Changes to a minibinder against a CENP-V/GFA domain protein

The target was a CENP-V/GFA domain-containing protein from Pseudomonadota.

Target sequence: MNIPFSGGCACGSVRYTVVREPIAMINCHCRDCQLSSGAPFASGIIVKTADLEIMGTPKTYAVRASSGGLTTRSFCPDCGTPLFTQSEAYSQVTSIRFPSLDDISDFKPTLDIYTASGQKWVCLDQTIPHFPQSPQQPNERDA

Starting binder: GEEEFRRRFRRRLRDFLDNDSDEAEFLAKVRGDPKLLRAFLEMIAEIFSDLQGGGDDDRRRRRR

Backbone model:
């Protein structure tokens, strides 16, 4: 991926630039991600919030995360394109919705998570690791 | 042991996220070591789930 990289909404009202290398690129197959993305899984790019420069004014919608803090979804008010997610628990990072990239070929996910919740007709890339469920369980499932 | 290693790595990752450090150098170290990579991906999974609004925990707790 070339640094800096950029993206934006479909109509151009909200744009962004990222000035440093992304931390991670991930697909998440959980039901919450399916619902919030409107797709069979959510695909996102995790960056440090300090590296993200936004032009224009996205609209936001906040929900309560299971961690107890707020999760904020940012989208274009003019065209509805989903752009970012942020949480109070991890405010130093922001997730960018992958389809907003100017060069979508730069998205190369390295992890699939919650694959046990994924749609059965979705084929996983066998060359990357996947986690079936949340790491919250201390029980024998991960032993 | 394994739990101490994971605890130490989670601190390193948090320090990396909080500071203006060289992402490329840190990420290259992680990608080159399978044990570091696994710990990194586990923490990234937790972070990404929270960024999306809470993962599966609420539904599982309510039903179980």
């Amino acid at each position: 991926m070339n640094i800096p990289f950029s993206g934006g909404c479909a109509c151009g009202s909200v744009r962004y630039t990222v000035v440093r290398e992304p931390i991670a690129m991930i697909n998440c197959h959980c039901r919450d991600c399916q619902l919030s993305s409107g797709a069979p899984f959510a695909s996102g790019i995790i960056v440090k919030t300090a590296d993200l420069e936004i032009m224009g004014t996205p609209k936001t919608y906040a929900v309560r995360a299971s961690s107890g803090g707020l999760t904020t979804r940012s989208f274009c008010p003019d065209c509805g394109t989903p752009l970012f997610t942020q949480s109070e628990a991890y405010s130093q990072v922001t997730s960018i919705r992958f389809p907003s990239l100017d060069d979508i070929s730069d998205f190369k996910p390295t992890l699939d998570i919650y694959t046990a919740s994924g749609q059965k007709w979705v084929c996983l890339d066998q060359t990357i690791p996947h986690f079936p469920q949340s790491p919250q369980q201390p029980n024998e499932r991960d032993a | 042991g394994e739990e101490e290693f994971r605890r130490r790595f989670r601190r390193r990752l948090r320090d990396f996220l909080d500071n203006d450090s060289d992402e490329a150098e840190f990420l290259a170290k992680v990608r080159g070591d399978p044990k570091l990579l696994r710990a990194f991906l586990e923490m990234i999974a937790e972070i990404f789930s929270d960024l999306q609004g809470g993962g599966d925990d609420d539904r599982r707790r309510r039903r179980r």

All structures and binding outcomes here were predicted by computation, and none was measured.

1. With D20E swapped in, the binder was predicted to bind much like the parent sequence (the best design so far, here the starting one). In the loop after helix 1, Asp20 had formed a salt bridge with the target's Arg20, whereas the longer Glu made a backbone hydrogen bond with that residue. The trade seemed even, and Asp stayed.

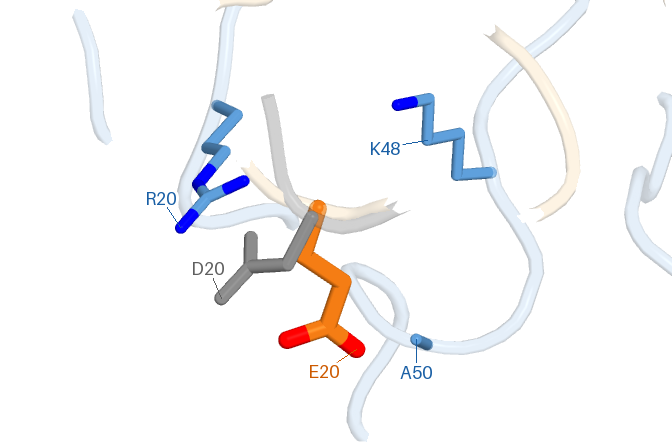
D20E beside target Arg20, Lys48 and Ala50, with the old side chain gray, the new one orange and target residues blue. Dashes in these pictures mark polar contacts in a single prediction; the description keeps to bonds found in a majority of the models.

2. When R38D, A45V and G53V were introduced, predicted binding was greatly weakened, and they were dropped. In helix 3, Arg38 had rested against the target's Phe131 and Ala45 against its Ile113 and Phe131, while loop residue Gly53 had only grazed the surface. No reliable pose emerged. Valine may have crowded a tight spot, but no single change could be blamed.

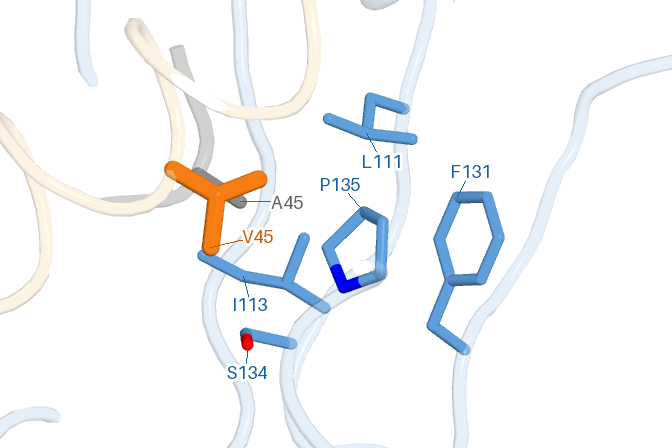
A45V among target Leu111, Ile113, Phe131 and Pro135.

3. Carrying F16V, A45G and Q52M, the modelled complex appeared more stable, and this became the parent sequence. Val16 in helix 1 lost phenylalanine's packing against target Ile23 and Lys48 but kept the backbone hydrogen bond to Lys48. Gly45 made only light contact, while binder Ile44 gained contacts with target Ile23 and Ile46. Met52 in helix 3 still lay against target Cys33 and replaced glutamine's hydrogen bonds to Thr85 and Arg97 with packing against Thr85. Smaller side chains may have let the helices settle better, though the credit could not be divided.

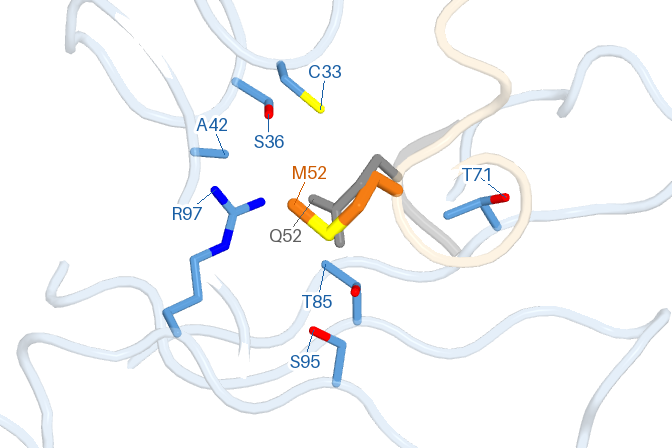
Q52M near target Cys33, Thr85 and Arg97.

4. Swapping in F48L gave a far weaker predicted binder, so Phe stayed. From helix 3, its ring had covered the target's Ile26, Cys28, Gly44, Ile46 and Ser95. With leucine, the binder could not be placed reliably. This largely nonpolar strand surface probably needed the broad, flat ring, which a smaller branched side chain could not replace.

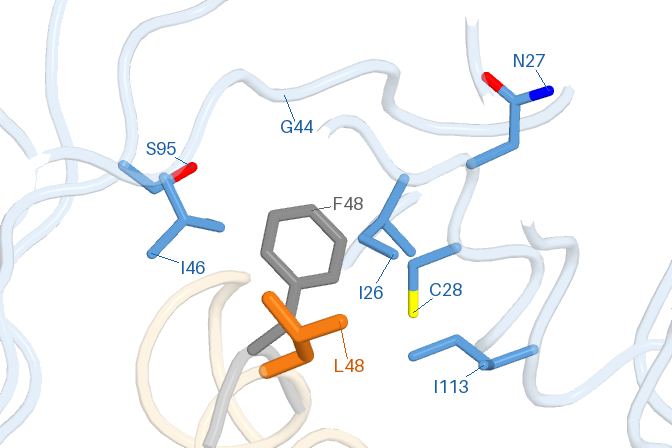
F48L facing target Ile26, Cys28, Gly44, Ile46 and Ser95.

5. When D50E, G54V and G55D went in, predicted binding improved, and all were carried forward. Glu50 in helix 3 kept aspartate's contacts with target Ser67, Thr71 and Tyr90, lost the hydrogen bond to Ser87 and reached Ala89. The loop glycines had hardly engaged the target. Now Val54 nestled against its Cys30 and Tyr114 and paired backbones with Ser66, while Asp55 touched Ser66 and made a backbone hydrogen bond with Asp32. Anchoring a flexible tail was a plausible reason for the gain.

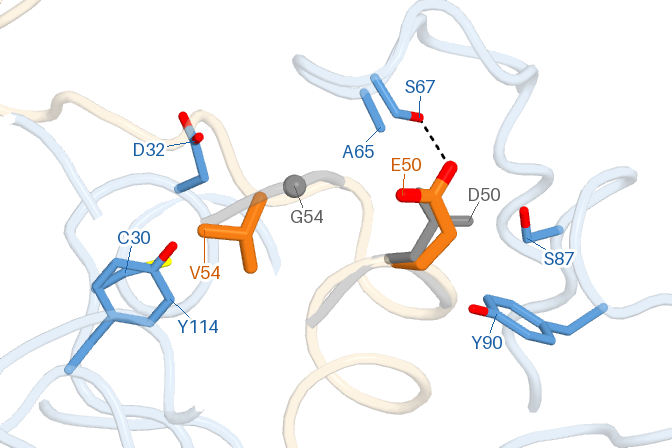
D50E and G54V with target Cys30, Ser67, Tyr90 and Tyr114.

6. Carrying L17I, the modelled complex appeared less stable than with the parent sequence, and Leu was retained. Leu17 in helix 1 had sat against target Ile23, Gln92 and Val93, which isoleucine only brushed. Since the two are isomers, shape probably mattered: branching next to the backbone seemed to suit this patch less well.

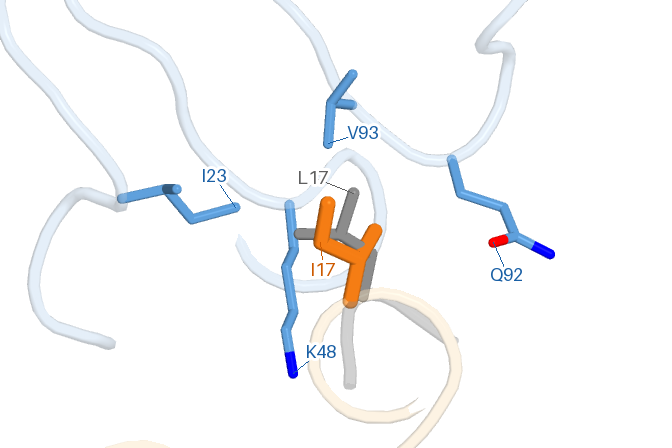
L17I beside target Ile23, Lys48, Gln92 and Val93.

7. With R14D swapped in, predicted binding matched the parent sequence, which stayed. Arg14 in helix 1 had only skimmed target Ala89, Tyr90 and Gln92, and Asp made no lasting contact. Binder Arg10 gained a hydrogen bond to target Tyr90 while binder Asp18 lost its bond to Gln92. Charge at this peripheral position apparently mattered little.

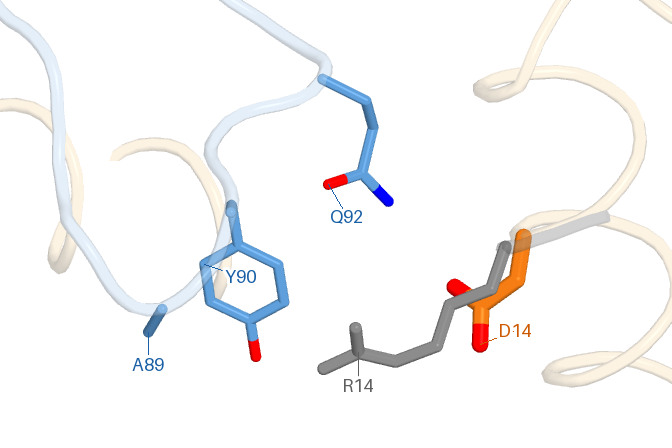
R14D near target Ala89, Tyr90 and Gln92.

8. When L17V and D55V were introduced, predicted binding fell sharply, and both were discarded. Val17 left the target's Ile23, Gln92 and Val93 for Lys48, and binder Ile44 lost its contacts with target Ile23 and Ile46. Val55 kept the backbone hydrogen bond but leaned on the target's acidic Asp32 in place of Ser66. The result fitted a preference for leucine at 17, although Val55 may have contributed.

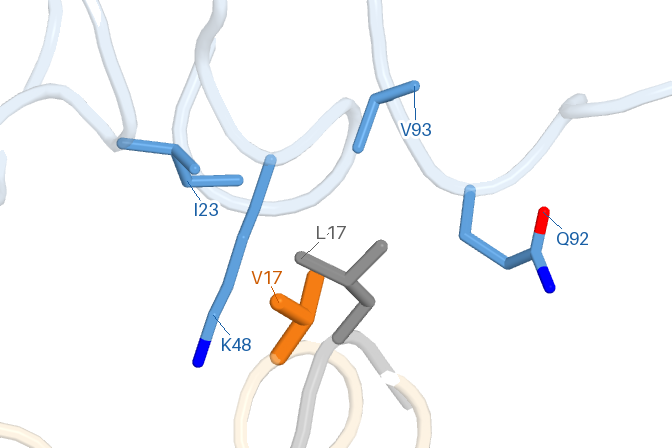
L17V with target Ile23, Lys48, Gln92 and Val93.

9. Carrying L41F, F48L and D55E, the modelled complex appeared far less stable, so the parent sequence stood. The pose shifted, and Phe41 in helix 3 met target Pro135 instead of Leu111 and Pro129. Leu48 retained target Ile26 and Ile46 and reached Ile113, but lost Cys28, Gly44 and Ser95. Glu55 put its negative charge near the target's Asp32. Given step 4, losing Phe48 could have been enough by itself.

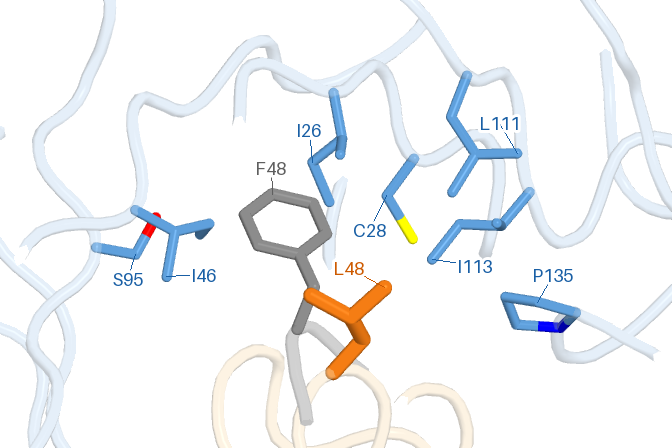
F48L among target Ile26, Cys28, Ile46, Ser95 and Ile113.

10. Swapping in D20T, M52L and D55Y produced a much weaker predicted binder, and none was kept. Thr20 lost aspartate's salt bridge and backbone hydrogen bond with target Arg20, and binder Glu23 lost its salt bridge there too. Leu52 touched the same target residues as methionine. Tyr55 traded target Ser66 for a hydrogen bond to Arg73, while binder Asp56 came close to target Asp32. Poorer electrostatics at both sites may have been responsible.

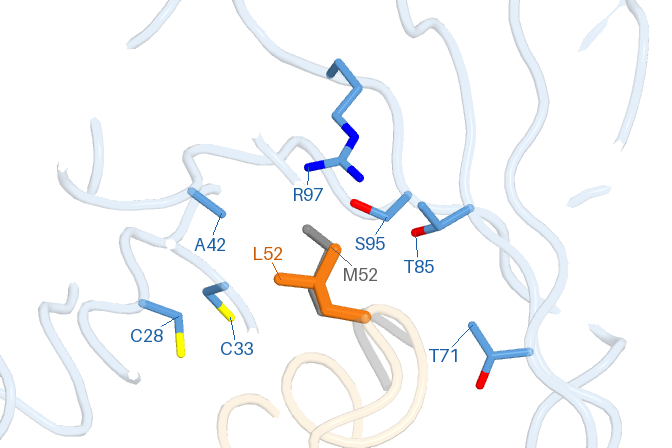
M52L near target Cys33, Thr85 and Arg97.

11. When R6H was introduced, predicted binding was essentially unchanged, and Arg stayed. Neither side chain at this helix 1 position held a persistent contact with the target, which probably explained the indifference.

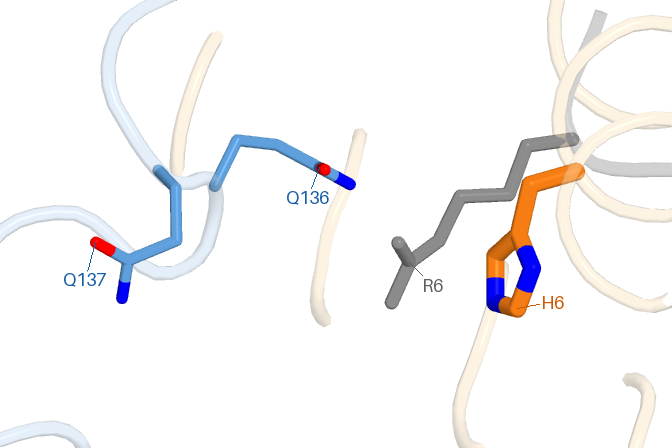
R6H with target Gln136 and Gln137.

12. Carrying D18N and E46A, the modelled complex appeared more stable, making this the parent sequence. Asn18 in helix 1 preserved aspartate's hydrogen bond to target Gln92. Ala46 in helix 3, like the glutamate before it, lay only lightly against the target's loop around Pro135 and Gln136. Binder Asn19 gained packing and a hydrogen bond with target Lys48. Shedding negative charge or bulk may have helped, but the contacts did not settle why.

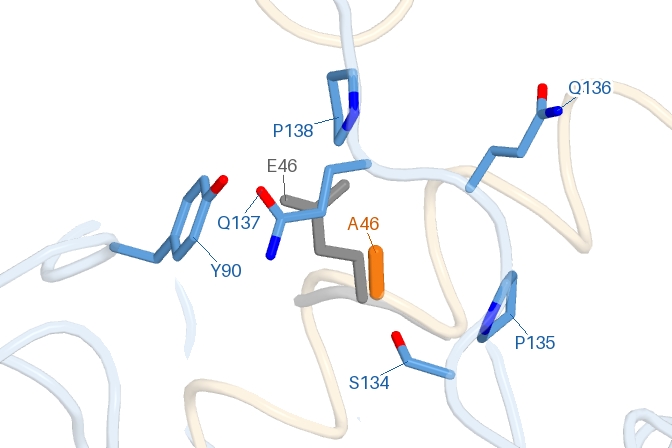
E46A beside the target loop from Ser134 to Pro138.

13. With R7M, F40W and R60M swapped in, the binder was predicted to be far weaker, and the set was dropped. Met7 in helix 1 lost a faint contact with target Asp142, and tail position 60 had no regular partner before or after. Trp40 in helix 3 still met target Ile23, as Phe had, but binder Glu23 lost its packing against Ile23 and Lys48. The larger ring may have disturbed that corner, although losing the arginines could also have mattered.

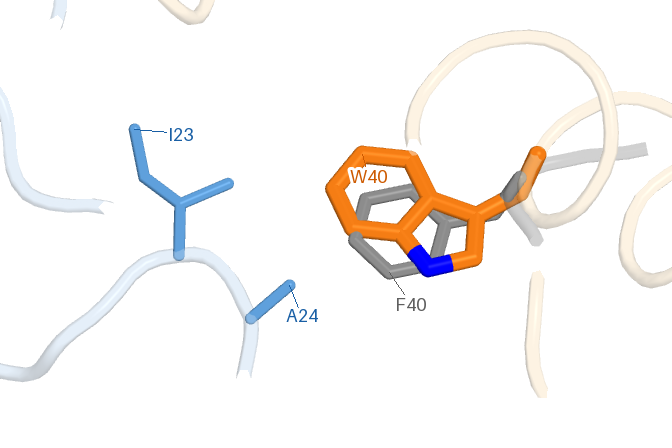
F40W against target Ile23 and Ala24.

14. When D56A went in, predicted binding stayed about level, and the parent sequence was retained. In the tail, Asp56 had only grazed target Tyr114, whereas Ala made a backbone hydrogen bond with Ser66. Binder Asn19 lost its packing against target Lys48. The acidic side chain seemed dispensable.

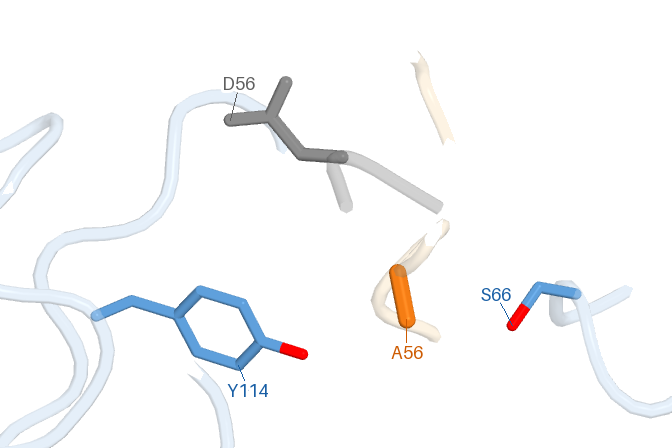
D56A near target Ser66 and Tyr114, with the old binder laid onto the new pose.

15. Carrying E23H, the modelled complex appeared more stable, and the change was adopted. In the loop before helix 2, Glu23 had formed salt bridges with target Arg20 and Lys48 but also sat near the like-charged Asp51. Histidine kept the packing against target Arg20, Ile23 and Lys48, and hydrogen-bonded to Lys48 and the backbone of Glu21. Further away, binder Arg10 gained a salt bridge with target Glu140. A largely neutral hydrogen-bonding ring probably suited this mixed-charge patch better than an acid.

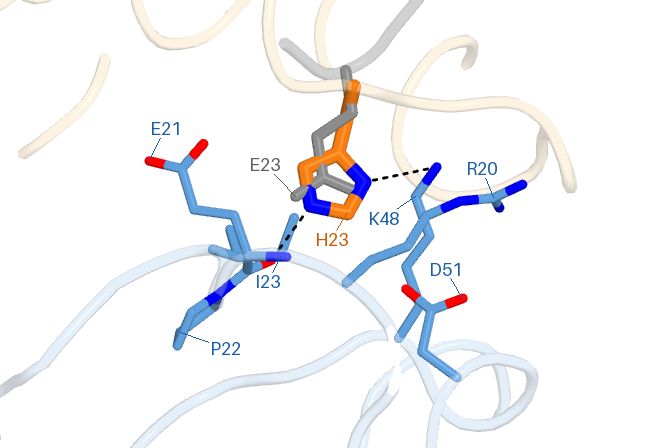
E23H among target Arg20, Glu21, Ile23, Lys48 and Asp51.

16. Swapping in L17Y, E42D and M52R left a far weaker predicted binder, and they were rejected. Leu17 had contacted target Ile23 and Val93, Glu42 in helix 3 had contacted Phe131 and Pro135, and Met52 had lain against Cys33 and Thr85. The variant had no dependable pose. Tyrosine may have been too bulky, aspartate too short, or arginine repelled by the target's Arg97, but these effects could not be separated.

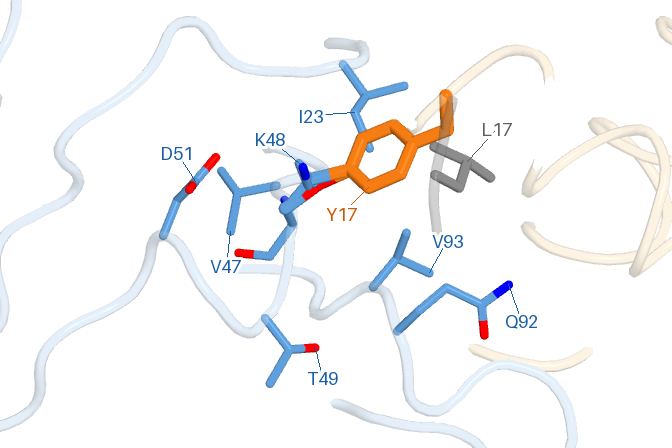
L17Y near target Ile23, Lys48, Gln92 and Val93.

The best design came from step 15 and combined F16V, D18N, E23H, A45G, E46A, D50E, Q52M, G54V and G55D. It had a confidently modelled interface and was predicted to bind far better than the starting binder.

Final binder: GEEEFRRRFRRRLRDVLNNDSDHAEFLAKVRGDPKLLRAFLEMIGAIFSELMGVDDDDRRRRRR

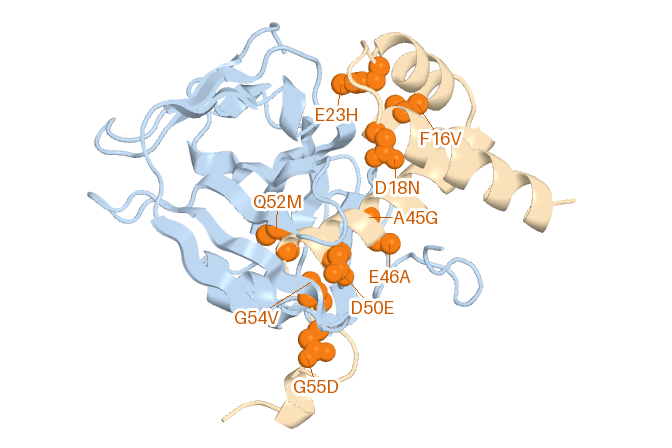
The final complex, with the target pale blue, the binder pale orange and side chains that differ from the start as orange spheres.

For this target, the predictions favored a nonpolar face on binder helix 3, with Phe48 over the target's Ile26, Cys28 and Ile46, supported by binder Leu41, Ile44, Leu51 and Met52. At the edge, they favored Leu17 against target Ile23 and Val93, and a neutral hydrogen-bonding residue such as His23 by target Lys48. These single changes gave the clearest evidence for positions 17, 23 and 48.

Support for small residues at binder positions 45 and 46, Asn18, Glu50, Met52 and a tail anchored by Val54 and Asp55 came only from combined changes. Binder positions 6, 14 and 56 tolerated the replacements tried, as did 20 with another acid.

The predictions argued against shrinking Phe48 to leucine or putting a beta-branched residue at 17. More tentatively, they disfavored extra bulk at 17, 40, 41 and 45, losing the acid at 20, and replacing Met52 or Asp55, all of which were tested only alongside other changes.